User: The target is a LytTR family transcriptional regulator from Chitinophagaceae, possibly just one domain: MNLIHIPTNKGVKVVMPQNIIRIEASSSYCKVYFDNEYPLTVAKILHWFEEKLSDDFFYRIHRTHLVNRHFISEVSADYKLTLLNGEQFQVSKRKKNMFRSKVA
The starting nanobody, numbered sequentially rather than by an antibody scheme: EVQLQASGGGLVQPGGSLRLSCAASGIISSINAVSWYRQAPGKQREVVATIMSSGTTYYQDSVEGRFTISRDMAKNTVYLQMNSLKPEDTAVYFCNARDLGGRGVEYWGQGTQVTVSS

Predicted structure:
Amino acid sequence: MNLIHIPTNKGVKVVMPQNIIRIEASSSYCKVYFDNEYPLTVAKILHWFEEKLSDDFFYRIHRTHLVNRHFISEVSADYKLTLLNGEQFQVSKRKKNMFRSKVA
Amino acid sequence: EVQLQASGGGLVQPGGSLRLSCAASGIISSINAVSWYRQAPGKQREVVATIMSSGTTYYQDSVEGRFTISRDMAKNTVYLQMNSLKPEDTAVYFCNARDLGGRGVEYWGQGTQVTVSS
């Protein structure tokens, strides 16, 4: 699996994508959430992460969210996701068709 | 390539305890997460607890404080200690192992029945 080089104000953080749970867009930045570390705030838009990360591993479920598919533990009939860490997210109506084709 | 054997289910009264075991064999070095799922009759399978290779654990809200997931790395076995059991915990319990760094391969064990009734 290819490493991702994330620019930060302290330099470049090199990350294994498998350690990323999800990425959340907020205003002009993203927060990158990890299994066993504090979240990382990055001055990049969500699309930047979509270009760097494999769409086989990371699914855009919402305008503001990318989720690591391998952390998804449950998907309800109405496309509410439960992650391995218990967090829950609703797949947006616009993303349901693409999401369905990837999880089938 | 990886085989999981779940055991330890049974019949127990409310308030009782059981310990489930999930023994892994085969090529297990790539496994990053082991989870217990349960499925009650007529319901969808749901995740109950997960232990990551990092040691981090996660629990469904309804079992937190009552269930404890742990592992014995020497025996390649993951346990689910279930205390203060309630009738709503009645289900078939399955263990699941995931390779989070590979092609996303999942492995499932056979189910073990847990029945909580007075």
Where does it sit?

Expert: On target loops carrying Asp35, His70 to Ile72, Leu84 and Asn85, and the strand holding Ser73 and Glu74. The binder's CDR2 meets Asp35 and Leu84, CDR3 reaches His70, and the framework lies along the strand. Every structure and outcome here is computed, with no assay behind it.

User: Is predicted binding preserved, improved or reduced by S35Y with S54V?

Expert: Reduced, with no reliable pose. Binder Ser35 in CDR1 grazes target Leu84, while Ser54 in CDR2 hydrogen-bonds to target Asp35. Tyrosine may crowd the interface and valine cannot make that bond, so either could be responsible.

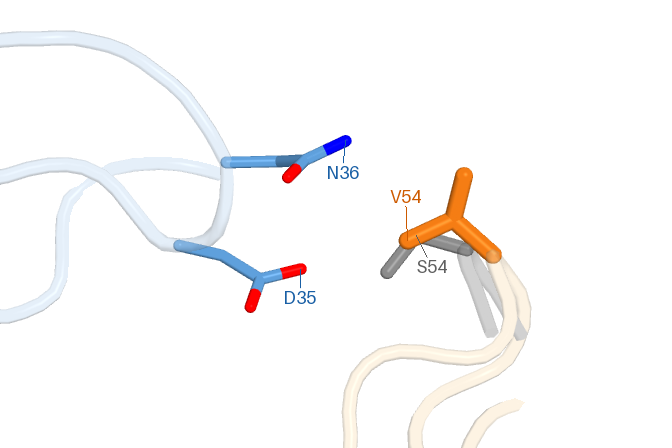
S54V overlaid on the earlier pose near Asp35 and Asn36, with the old side chain gray, the new orange and target residues blue. Each close-up shows one of several predicted models, with close polar atoms joined by dashes; the description keeps to bonds found in a majority of the models.

User: Does G104F compromise binding relative to the starting design?

Expert: No, it's a predicted improvement and becomes the incumbent. Gly104 in CDR3 hardly reaches target His70, whereas phenylalanine packs against Phe57, Arg69 and His70, probably covering unused surface. Binder Glu46 also loses its like-charge approach to target Glu74.

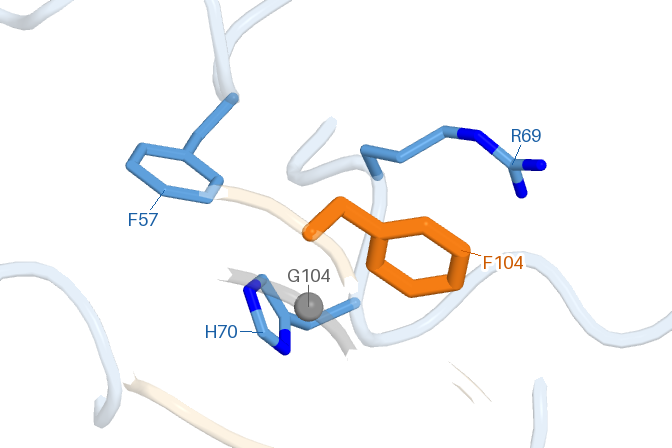
G104F with target Phe57, Arg69 and His70.

User: Is the S54E variant a stronger binder?

Expert: No, it's predicted to be far weaker, and no trustworthy pose emerges. Replacing serine's hydroxyl with a longer, negative side chain likely repels target Asp35.

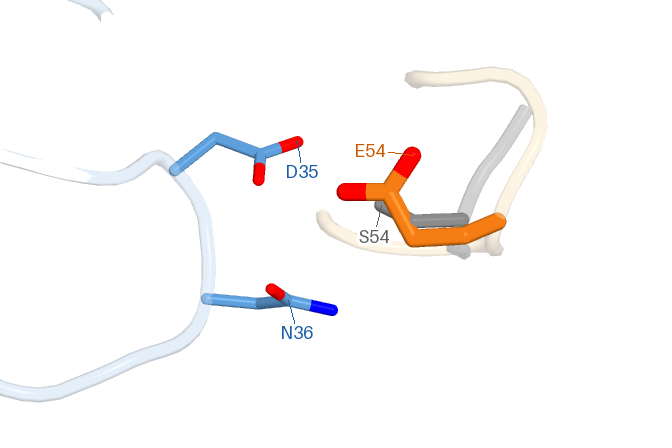
S54E overlaid on the earlier pose beside target Asp35 and Asn36.

User: What happens to binding with Y58S and L100M?

Expert: It improves in the prediction, and both changes carry forward. In CDR2, Tyr58 bonds to the backbone of target Asp35 and packs on Leu84 and Asn85; the smaller serine bonds to Leu84's backbone and still touches Asn85. In CDR3, Met100 lies against target His70 and Phe71, where leucine meets Gln18. Binder Ala33 and Met52 also gain contact with Leu84. Neither change can be credited alone.

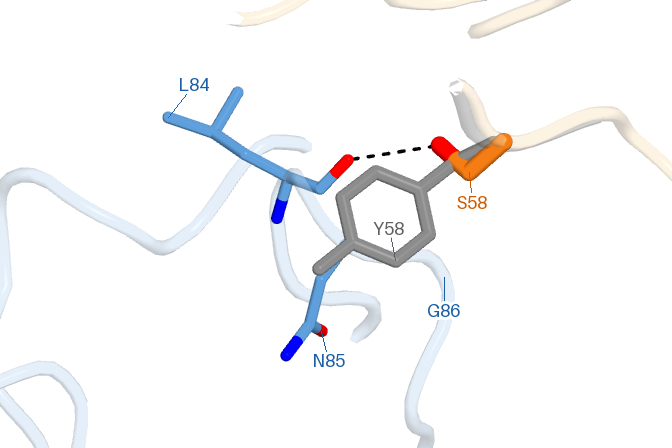
Y58S near target Leu84, Asn85 and Gly86, with the old binder overlaid on the new pose.

User: Do T50S and S54L compromise binding?

Expert: Yes, the predicted loss is large. In CDR2, serine lacks Thr50's methyl and nearly loses target Leu84. Leu54 keeps Ser54's contact with target Asn36 but cannot bond to Asp35. Both losses may matter.

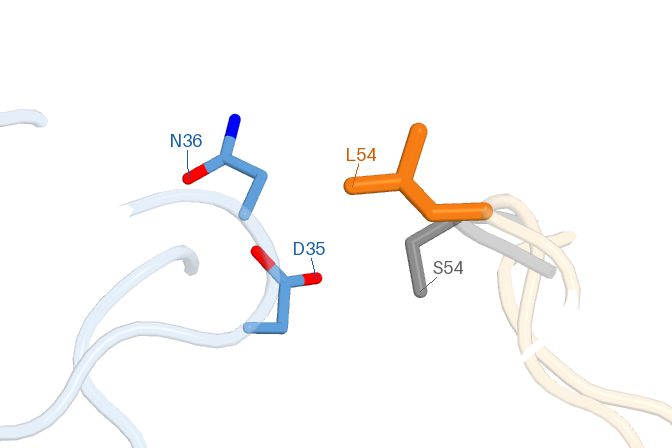
S54L with target Asp35 and Asn36.

User: Does N32Y make a stronger binder?

Expert: Yes, stronger as modelled, and it joins the incumbent. Asn32 in CDR1 has no stable contact. Tyrosine hydrogen-bonds to the backbone of target His70 and packs on Phe71 and Leu84, while binder Met100 loses His70 and Phe71. A ring with a polar tip seems to suit this greasy patch edged by backbone.

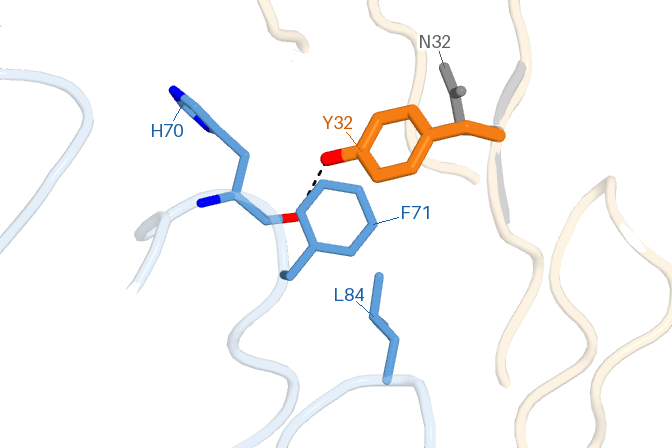
N32Y with target His70, Phe71 and Leu84.

User: Is binding preserved, improved or reduced after T50I?

Expert: Sharply reduced in the prediction, without a dependable pose. Thr50 packs on target Leu84, so a greasier residue might seem suitable, but isoleucine may be too large, or the hydroxyl may be needed.

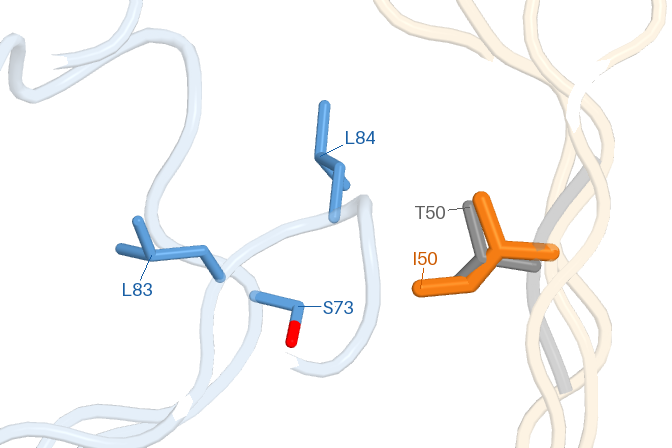
T50I with target Ser73, Leu83 and Leu84.

User: Does V34T cost any binding?

Expert: No, it's expected to match the incumbent, which stays. Neither side chain at this CDR1 position makes a lasting target contact.

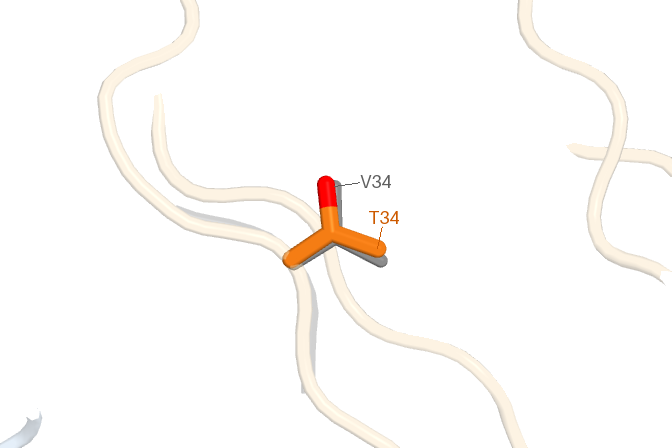
V34T, with no target residue close enough to draw.

User: Is the variant with A33V and S54T stronger?

Expert: No, it's computed to be much weaker. Ala33 in CDR1 packs on target Leu84, but valine only brushes it. Thr54 keeps serine's contacts with target Asp35 and Asn36, yet the pose shifts and binder Tyr32 loses its contacts. Either added branch might push the binder out of position.

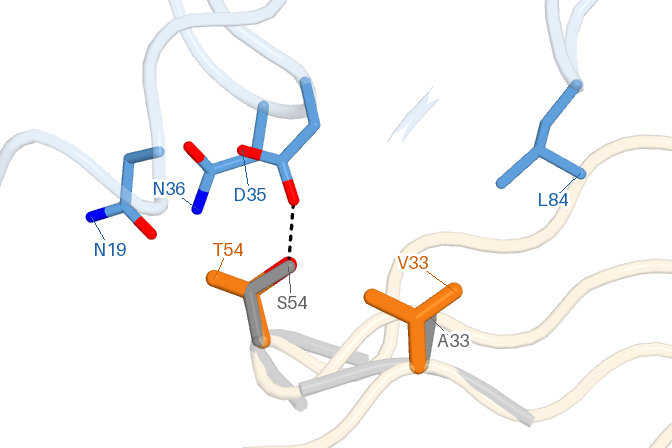
S54T and A33V near target Asn19, Asp35, Asn36 and Leu84, with the old binder overlaid on the new pose.

User: How does binding fare with T56N and F104L?

Expert: It's predicted to fall. Thr56 in CDR2 skims target Asp35 and Asn85, while asparagine bonds to Asp35's side chain and backbone. However, Phe104 spans target Gln18, Phe57 and His70, and leucine reaches only His70. The lost ring plausibly outweighs the new bonds, though neither change is tested alone.

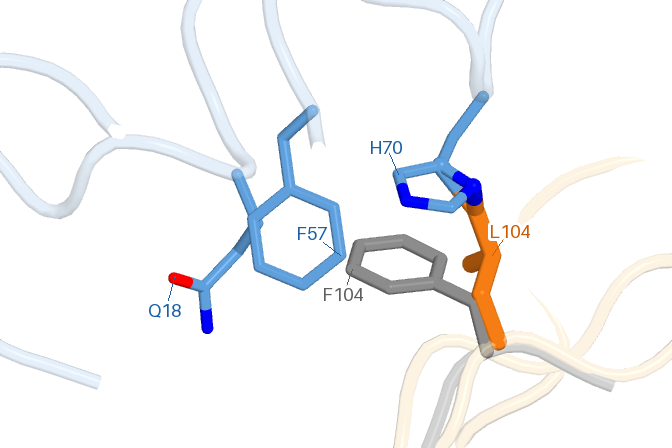
F104L with target Gln18, Phe57 and His70.

User: Does V105A compromise binding?

Expert: No, the prediction is about level, and the incumbent stays. This CDR3 position has no steady hold on the target as valine or alanine.

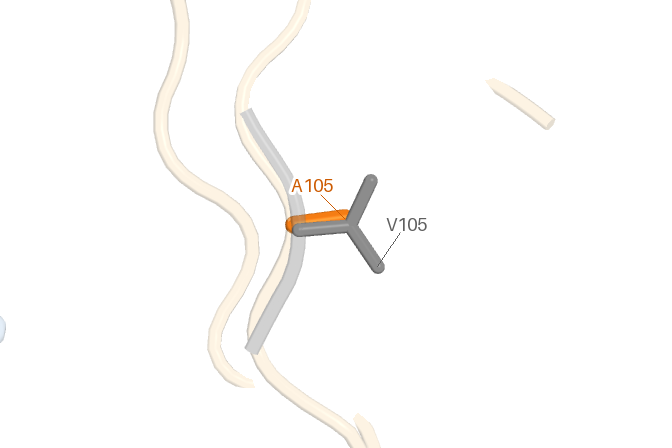
V105A, with no target residue within drawing range.

User: Does reverting with S58Y give a stronger binder?

Expert: No, it's modelled to bind about as well, so Ser58 stays. Tyrosine trades serine's bond to the target's Leu84 backbone for packing on Phe71 and Leu84, keeping Asn85. The pose shifts: binder Tyr32 loses its His70 bond, while binder Arg45 gains a salt bridge to target Glu74. Gains and losses appear to cancel.

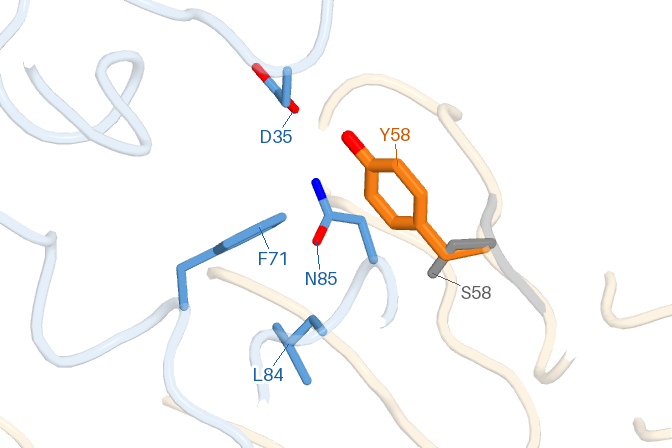
S58Y near target Asp35, Phe71, Leu84 and Asn85, with the old binder overlaid on the new pose.

User: Is binding preserved, improved or reduced when S58Y comes with F104G?

Expert: Reduced, by prediction. Tyr58 packs much as in the previous round and bonds to the target's Asp35 backbone, and the pose again shifts. Gly104 gives up the ring's packing on target Gln18, Phe57 and His70. Since S58Y alone is neutral, losing Phe104 is the likely cause.

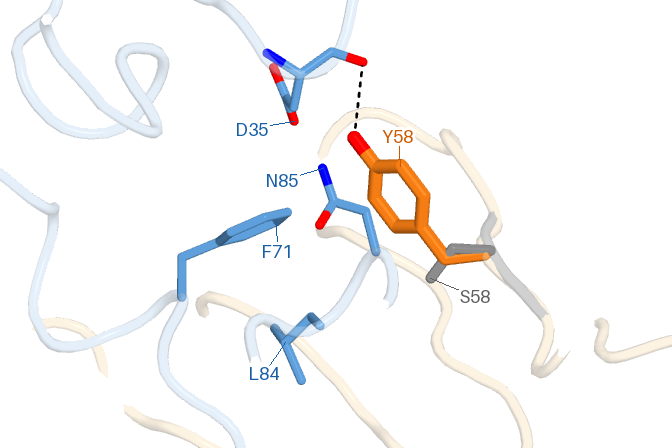
S58Y beside target Asp35, Phe71, Leu84 and Asn85, with the old binder laid onto the new pose.

User: Does Y32T compromise binding?

Expert: Yes, it's expected to. Threonine seems too short to reach target His70, Phe71 or Leu84, all contacted by tyrosine. Binder Met100 regains His70 and Phe71, apparently without making up the difference.

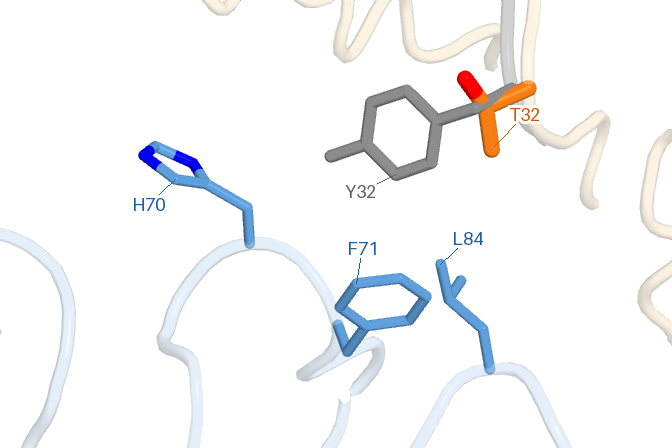
Y32T with target His70, Phe71 and Leu84.

User: Do Y32F and S58R make a stronger binder?

Expert: No, a far weaker one in the prediction. Phe32 packs on target His70 and Phe71 but loses tyrosine's backbone bond and its Leu84 contact. Arg58 packs on target Leu84 and Asn85, bonding to Asn85's backbone instead of Leu84's. The missing hydroxyl or arginine's bulk and charge could each contribute.

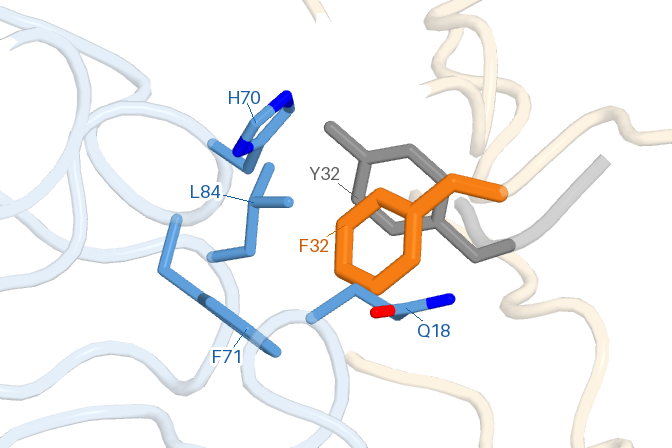
Y32F with target Gln18, His70, Phe71 and Leu84.

User: What does S53R do to binding?

Expert: Predicted binding is preserved, and the incumbent stays. Like serine, arginine at this CDR2 position only grazes target Asp35, with no salt bridge despite the opposite charges.

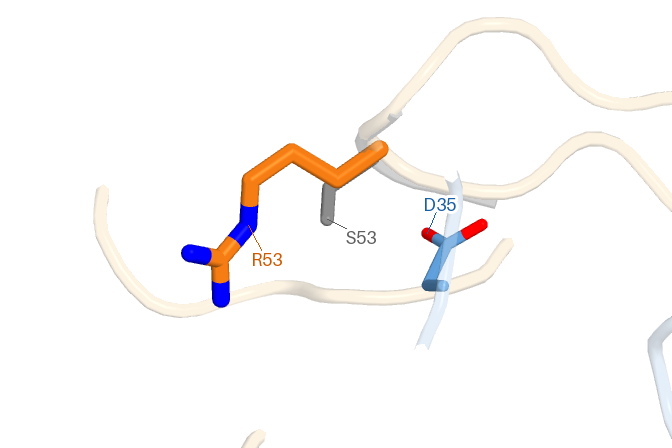
S53R with target Asp35.

User: Does E106Q compromise binding?

Expert: No, it's computed to match, and isn't kept. Neither residue at this CDR3 position holds a target contact, so the charge probably matters little.

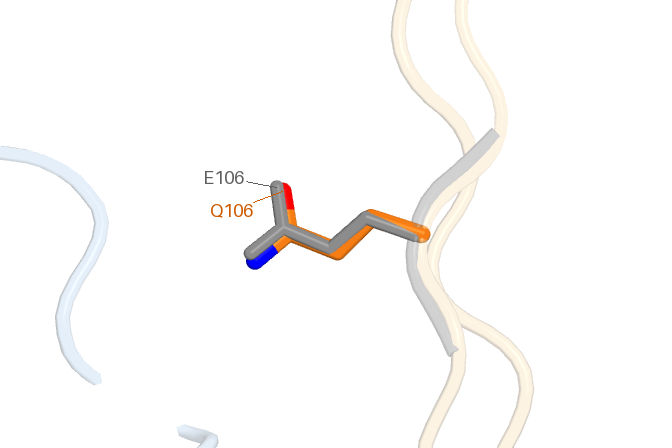
E106Q, with no target residue near enough to show.

User: Which design is best overall?

Expert: The incumbent carrying N32Y, Y58S, L100M and G104F, predicted to bind far better than the start, with a confidently modelled interface: EVQLQASGGGLVQPGGSLRLSCAASGIISSIYAVSWYRQAPGKQREVVATIMSSGTTSYQDSVEGRFTISRDMAKNTVYLQMNSLKPEDTAVYFCNARDMGGRFVEYWGQGTQVTVSS

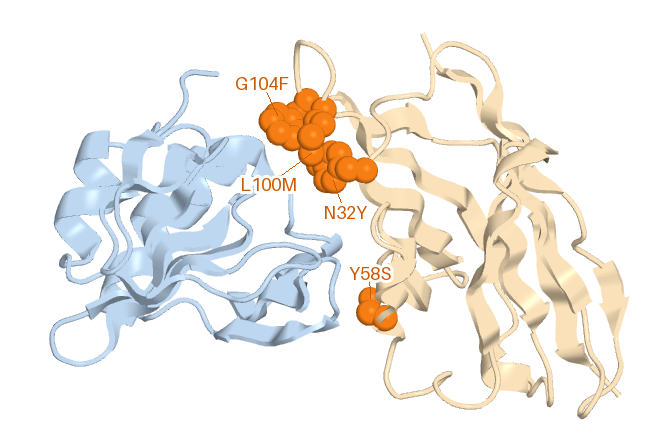
The final complex, with the target pale blue, the binder pale orange and changed side chains as orange spheres.

User: What does this target want from a binder?

Expert: The predictions favor two aromatic residues on the binder: tyrosine at 32, bonding to the target's His70 backbone and covering Phe71 and Leu84, and phenylalanine at 104, against Gln18, Phe57 and His70. They favor compact Ala33 and Thr50 against target Leu84, and serine at 54 to bond with target Asp35. Binder position 58 accepts serine or tyrosine.

Binder Met52 also packs between target Asp35 and Leu84, Arg98 bonds to the backbone of His70 and Ile72, and framework Tyr37 and Val47 hold the Ser73 and Glu74 strand, though none of these binder residues is varied. Binder positions 34, 53, 105 and 106 tolerate the changes tried.

The predictions argue against an acid at 54, isoleucine at 50, and stripping the rings from 32 or 104. Other replacements of Ser54, and valine at 33, also look risky, though they appear only in paired changes.